Interviewer: Which surface of the target does the binder cover?

Designer: A mostly helical patch near the C-terminus of a DNA polymerase III delta N-terminal domain-containing protein from Candidatus Woesebacteria. The 70-residue minibinder lays two helices across it. Every structure and binding outcome discussed here is a computational prediction, not a measurement.

Interviewer: The target sequence is: MHAYLFSGPDVDEVTKKVADFISDRKLKAIEFHLETIGQVRDLKNFVKLAQDANTIILIKNIDHATVPACNAFLKTLEEPQKNVQFILTASSVHSILPTIVSRCQVVKVTSNKRQVTRFENLEKFLSASVGGKLATIDKIRGREEALSFIENIIYQLHGTLHHQDKDLKTVAQNLKFANFTLSALKANGNVGLQLTNFTLNYVN

The starting binder is: MSSSERRRRRRREALEREDELFDEGFEAHREGLDTAESPEEFQEALESMEEYDEQLDEIIEELEEIQAEQ

A model of the two together, with the target as the first chain:
Amino acid sequence: MHAYLFSGPDVDEVTKKVADFISDRKLKAIEFHLETIGQVRDLKNFVKLAQDANTIILIKNIDHATVPACNAFLKTLEEPQKNVQFILTASSVHSILPTIVSRCQVVKVTSNKRQVTRFENLEKFLSASVGGKLATIDKIRGREEALSFIENIIYQLHGTLHHQDKDLKTVAQNLKFANFTLSALKANGNVGLQLTNFTLNYVN
Amino acid sequence: MSSSERRRRRRREALEREDELFDEGFEAHREGLDTAESPEEFQEALESMEEYDEQLDEIIEELEEIQAEQ
């Protein structure tokens, strides 16, 4: 495989993952901007001159390129490249021509939960009284932290479906509430209101 | 094969379908929400969650039926 696509909504995490990937392989990376068809021509000329080095061509934000540029780049991507590998980044796989995606090994990049982790004991939160839960969510500051919190709850509830033999309808209903809360937060819903609503609808 | 063994196999197979639904369905809905560029695209992502919710309910009903046969 000579092309990779790092995709994720958090640009900083995507950038970090790409940097780690390049560093771990001790490869030399050269960044190209690929927004217009003229820039694709420049890239094609550069690729012809790359002969003996293991060279990574890094194209950030391929989802910002024009359709003509993407189609022209596809021709270069399809050609055998012995000493050249491509790394593309995007905010989402769905924002890129499918023909480009099909020629890449996709690496999905999730948010760095370490930056927003105040919820290391989710089992304690989920088992707490309503008052205890409300006290916990009162400490959550901002939309990014709230999104991470709800996503962790979703994964925890999914795991519970596999390890619990009873009350599965209740677990599934709580999972649906968590999914709804995630959607409302992404729709710019009020963070405190949405977390409070989730807490008040959660059934133990 | 005993009835207990058939019940455990049916439960495992239903949980495997739930895993596939979660891995494919939840991630697709989440990406749809992240990439929506208009209110209409966002609404489409919300509507696709209804299909996920319905499929989840069907699997949960199956798991509860299996458990009730004990």

How do they meet?

Designer: The binder's first helix covers target I154, Y155, H158 and H162 and reaches K186. Its second runs along target L168, K169, A172 and K176. Each round of substitutions is compared with the incumbent, the best design so far.

Interviewer: The first round changes the binder by D19→F, E31→N and E64→R. What happens?

Designer: Predicted affinity is far lower, and the variant cannot be placed reliably. Binder D19 had hydrogen-bonded to target H158 and H162, and binder E64 had formed a salt bridge with target K169. Phenylalanine cannot make those bonds and arginine may repel the lysine, but blame cannot be apportioned.

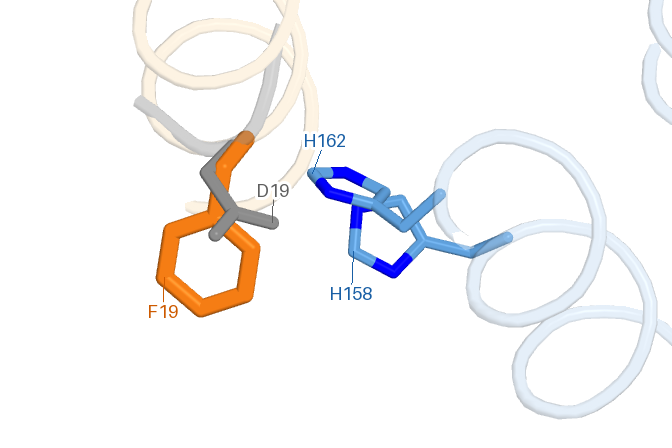
D19→F beside target H158 and H162, with the variant laid onto the earlier pose (old side chain gray, new one orange, target residues blue). Only one of the repeated predictions is pictured each time, with dashes for its possible hydrogen bonds; only those that persist from model to model count as bonds in the text.

Interviewer: What about E61→D alone?

Designer: It comes out about level. The second-helix glutamate had no stable contact, whereas aspartate pairs with target K169. A salt bridge from binder R30 to target E151 disappears, perhaps offsetting that gain. The starting design stays.

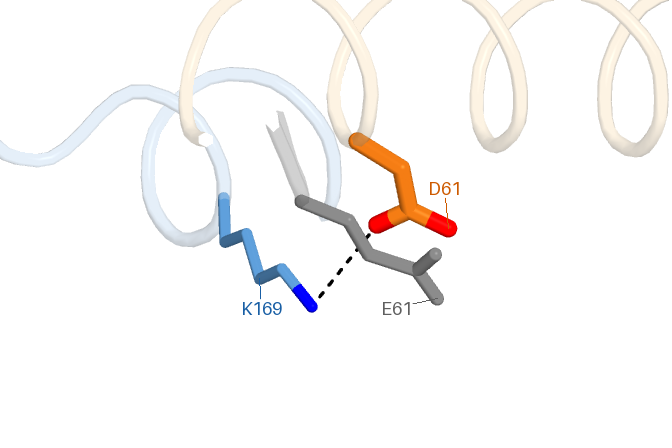
E61→D with target K169.

Interviewer: And E18→D, E31→N and F42→M?

Designer: That set comes out far behind in the prediction. Binder D18 still bonds to target H158 and H162 but no longer rests against L161. Methionine loses the phenylalanine's contact with target A187, and position 31 scarcely met the target anyway. Lost packing is a plausible cause.

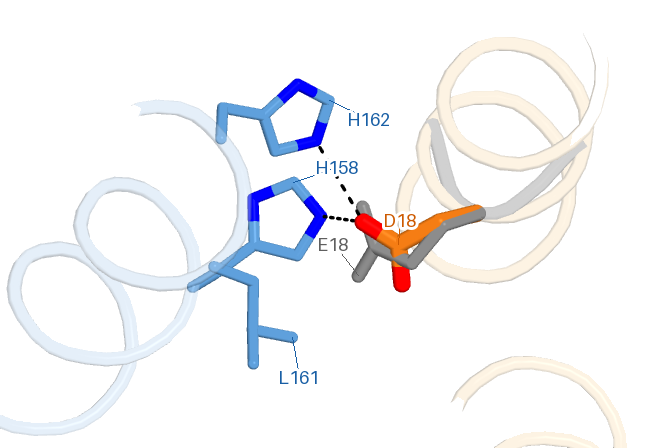
E18→D near target H158, L161 and H162, with the old binder laid onto the new pose.

Interviewer: How do D19→L, R30→Q and M49→Y fare?

Designer: They are far inferior by the score. Binder Q30 trades the bridge to target E151 for contacts with L182, S183 and K186, and binder Y49 settles against target N179 and F180. Leucine at 19, however, only grazes the histidines that aspartate bonded to, which may outweigh those additions.

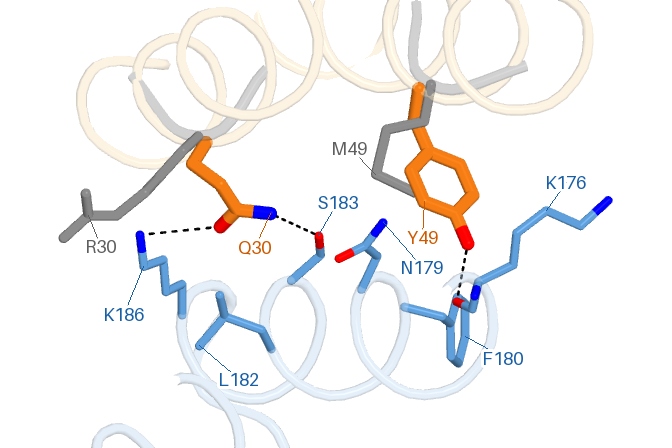
R30→Q and M49→Y among target K176, N179, F180, L182, S183 and K186, with the old binder laid onto the new pose.

Interviewer: What does L56→V do?

Designer: It is predicted to diminish binding sharply. Leucine on the second helix lay against target A172 and K176, while valine holds no lasting contact, presumably because it is too short. Binder Q67 also loses its bond to the backbone of target D165.

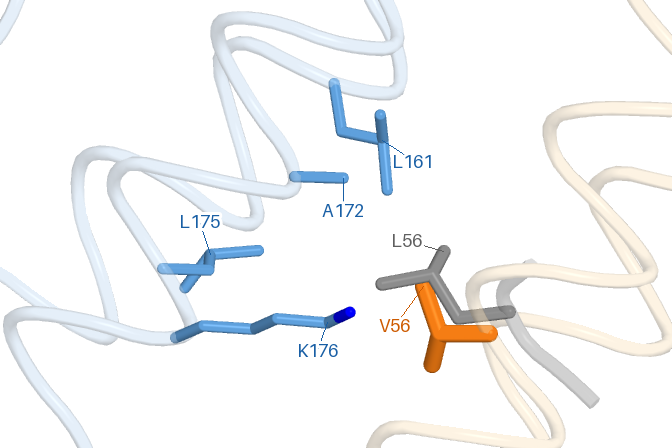
L56→V near target L161, A172, L175 and K176.

Interviewer: Next come L15→F, I60→N and E64→Q.

Designer: These are expected to hurt badly, and no dependable binding arrangement emerges. Binder L15 had touched target H162, I60 had covered target L168, K169 and A172, and E64 had paired with K169. Making a hydrophobic contact polar while removing a neighbouring charge could loosen the second helix.

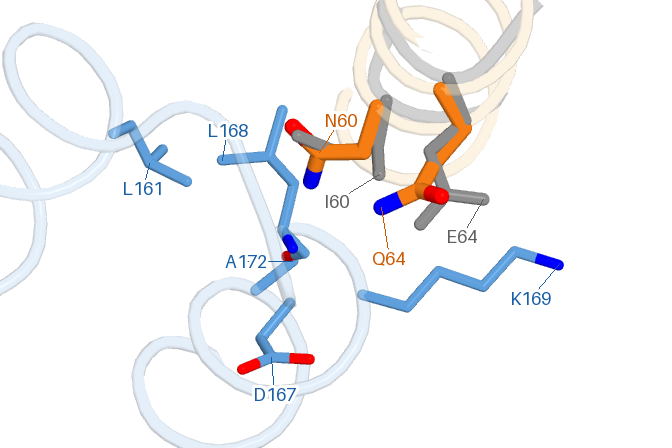
I60→N and E64→Q near target L161, D167, L168, K169 and A172, with the variant laid onto the earlier pose.

Interviewer: And L15→E, F22→R and E27→Y, all on the first helix?

Designer: Predicted affinity is much lower. Binder E15 still touches target H162, but R22 loses target I154, keeping Y155 and H158. Binder Y27 leans on target P9 instead of bonding to Y155. A charged arginine probably suits this hydrophobic spot poorly, though it is not tested alone.

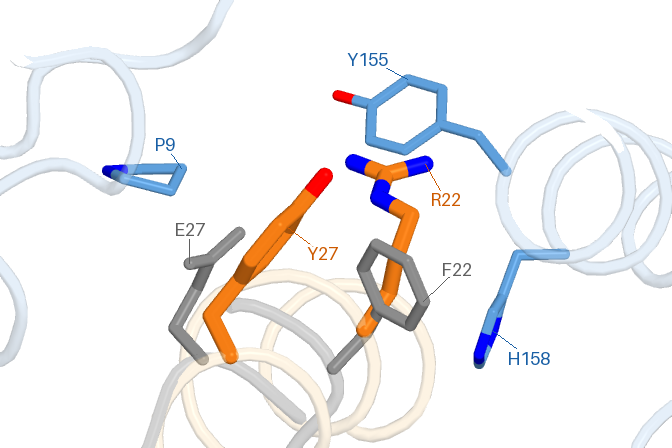
F22→R and E27→Y with target P9, Y155 and H158, the old binder laid onto the new pose.

Interviewer: What of R6→D, D53→F and E61→D?

Designer: The combination comes out ahead in the prediction and becomes the incumbent. Binder D53 touched only target K176, whereas phenylalanine spreads over K176, N179 and F180. Binder D61 again pairs with target K169, and position 6 has no stable contact before or after. Since E61→D was neutral alone, the ring's broader packing is the likeliest explanation, although no variant isolates it.

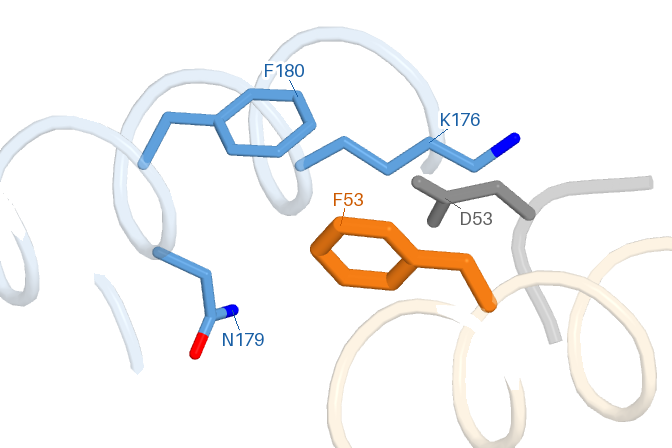
D53→F with target K176, N179 and F180.

Interviewer: On that background, what do R8→E, I60→V and Q67→R do?

Designer: The score is essentially unchanged, so none is kept. Binder V60 retains target L168 and K169 but loses L161 and A172. Binder R67 adds a bond to the backbone of target D165 and touches K166, while position 8 stays out of contact. Gains and losses may cancel.

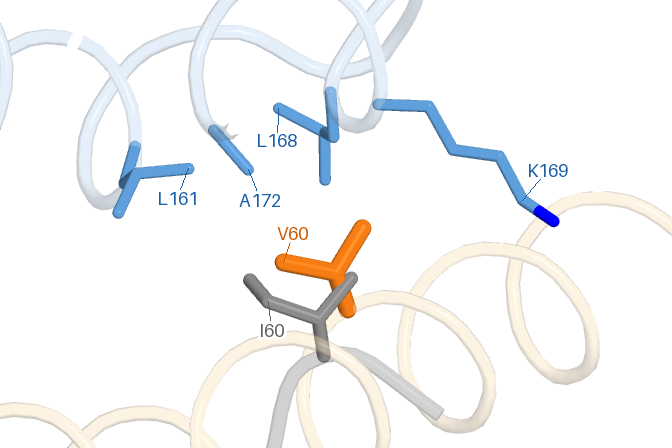
I60→V near target L161, L168, K169 and A172.

Interviewer: What about E18→D by itself?

Designer: It is predicted to boost binding, and is carried forward. The shorter acid keeps its bond to target H158 but gives up H162 and L161, while binder H29 gains a bond to target N179. These contacts do not clearly explain the improvement. The same substitution belonged to a losing set on the starting design, so a group's result is no verdict on each member.

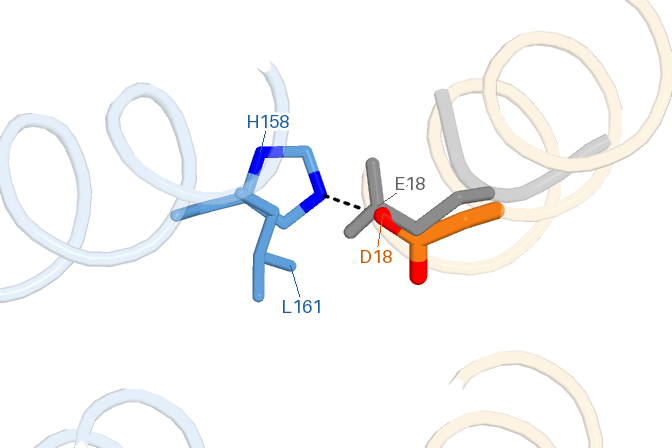
E18→D near target H158 and L161, with the old binder laid onto the new pose.

Interviewer: Then D19→L, F26→L and L33→F?

Designer: The variant falls far behind in the prediction, with no trustworthy placement. Binder D19 had bonded to target H162, F26 had covered target I154, Y155 and L182, and L33 had touched target K186. Every hydrophobic replacement of D19 so far accompanies a large drop, though always alongside other substitutions.

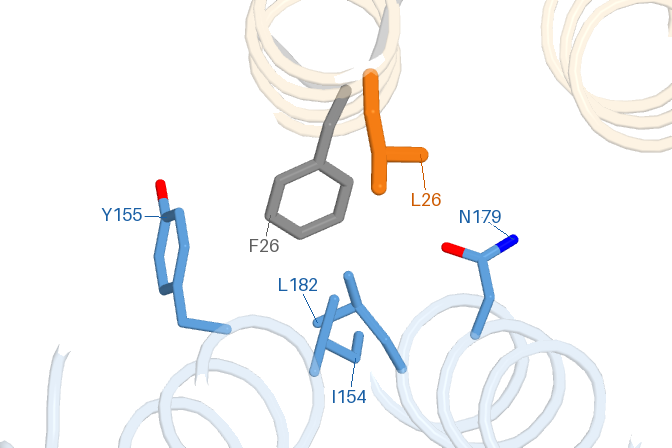
F26→L near target I154, Y155, N179 and L182, with the variant laid onto the earlier pose.

Interviewer: How about A14→L, H29→Q and Q67→Y?

Designer: This design is superior by the score and takes over as incumbent. Binder Q29 preserves the histidine's bond to target N179, and position 14 remains out of contact. Glutamine at 67 had no stable partner by now, but tyrosine lies against target D165 and L168. Binder D18 also regains target H162, and L56 meets target L161. The ring may secure the helix end, but credit belongs to the set.

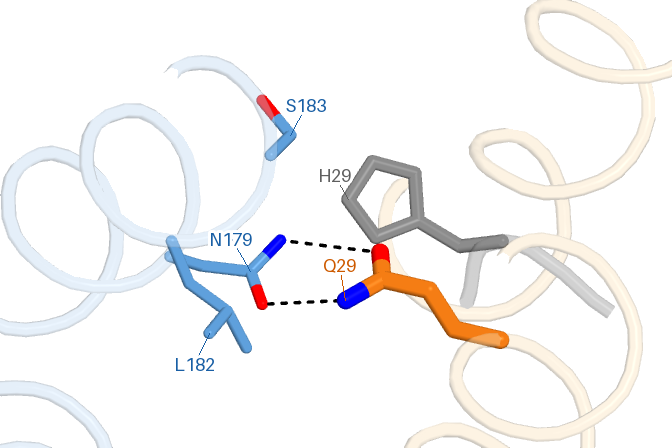
H29→Q with target N179, L182 and S183.

Interviewer: And F26→W, F42→N and L63→F?

Designer: Together they are expected to hurt considerably. Binder W26 keeps the old contacts, adding target E151 and a bond to Y155, and F63 touches target L168 as leucine did. Asparagine at 42 loses target K186 and A187. That loss is a suspect, as with methionine there, though the bulkier rings could also disturb the fit.

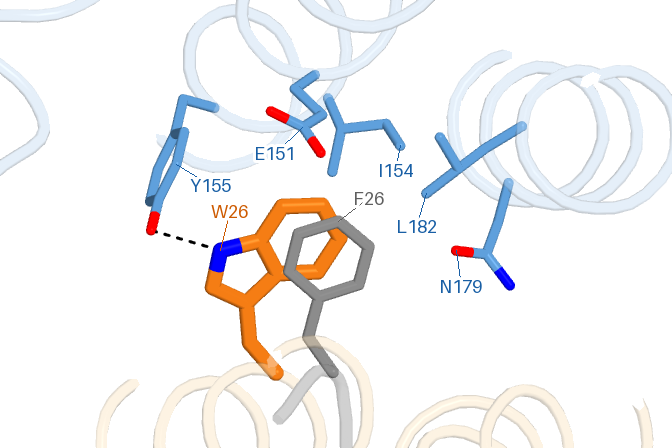
F26→W among target E151, I154, Y155, N179 and L182.

Interviewer: What does L33→W bring?

Designer: Predicted affinity hardly moves, and the incumbent stands. Tryptophan extends leucine's contact with target K186 to L182 and S183, but binder D34 loses its salt bridge to K186, possibly cancelling the benefit.

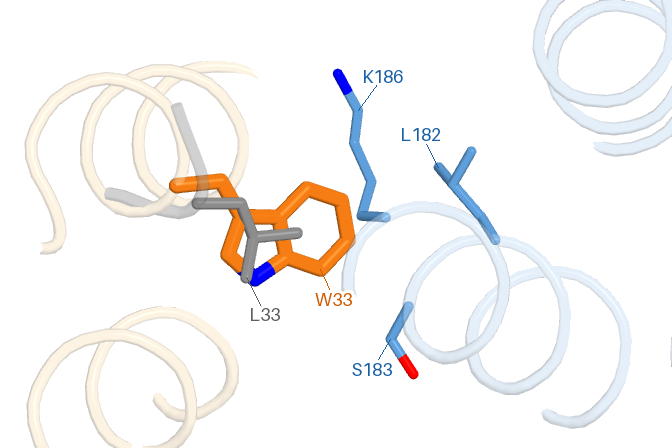
L33→W with target L182, S183 and K186.

Interviewer: And F42→W?

Designer: It roughly ties in the prediction and is not adopted. Both rings rest on target K186 and A187, which suggests that either aromatic serves and extra size adds little.

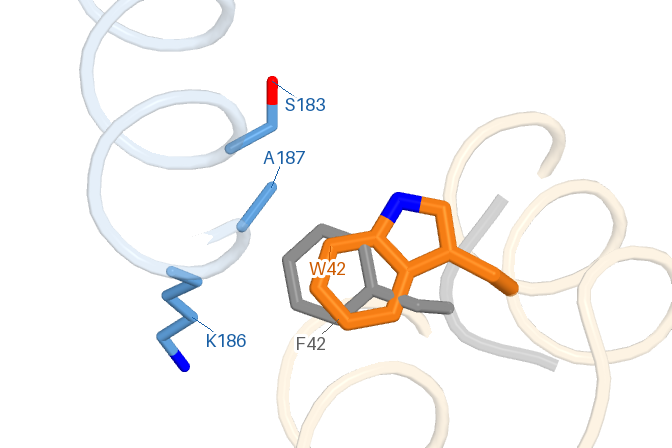
F42→W near target S183, K186 and A187.

Interviewer: What happens with D18→P, F22→Y and R30→H?

Designer: Predicted affinity is far lower, and the binder shifts on the target. Proline forfeits the bonds to target H158 and H162 and may distort the first helix. Binder Y22 loses target I154, as arginine did, and H30 bonds to target E151 instead of Y155. Any of these could contribute.

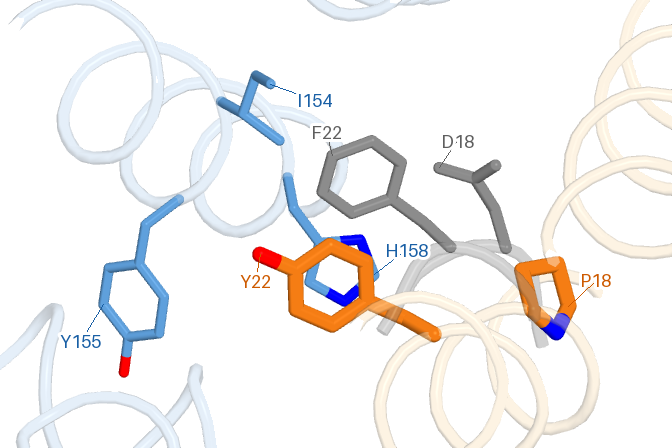
F22→Y and D18→P near target I154, Y155 and H158, with the old binder laid onto the new pose.

Interviewer: Which design is best overall?

Designer: The one carrying R6→D, A14→L, E18→D, H29→Q, D53→F, E61→D and Q67→Y. It comes out far ahead of the start in the prediction, with a confidently modelled interface.

Its sequence is: MSSSEDRRRRRRELLERDDELFDEGFEAQREGLDTAESPEEFQEALESMEEYFEQLDEIIDELEEIYAEQ

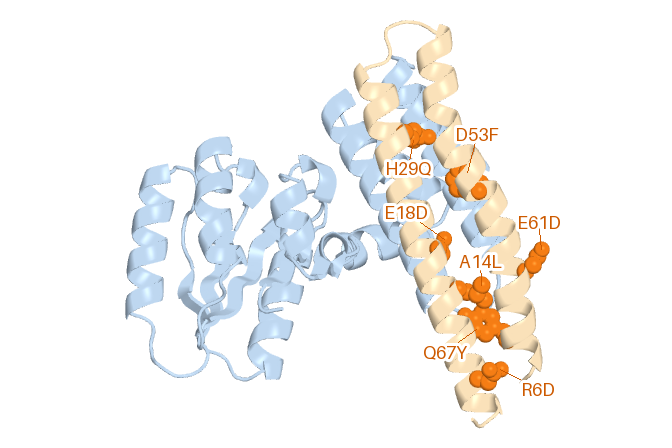
The whole final complex, with the target pale blue, the binder pale orange and side chains that differ from the start as orange spheres.

Interviewer: So what does this target want from a binder?

Designer: On the binder's first helix, the predictions favor aspartates at 18 and 19 facing target H158 and H162, and phenylalanines at 22 and 26 over target I154 and Y155. On the second, they favor an aromatic at 42 against target K186 and A187, phenylalanine at 53 by target K176 and N179, and leucine at 56. Hydrophobic side chains at 60 and 63 and tyrosine at 67 cover target L168, with an acid nearby for K169.

They disfavor shortening binder L56 to valine. Less certainly, since these changes came in groups, avoid hydrophobics at 19, proline at 18, polar groups at 22 or 60, and non-aromatics at 42. Added bulk at 33 or 42 brings no predicted gain.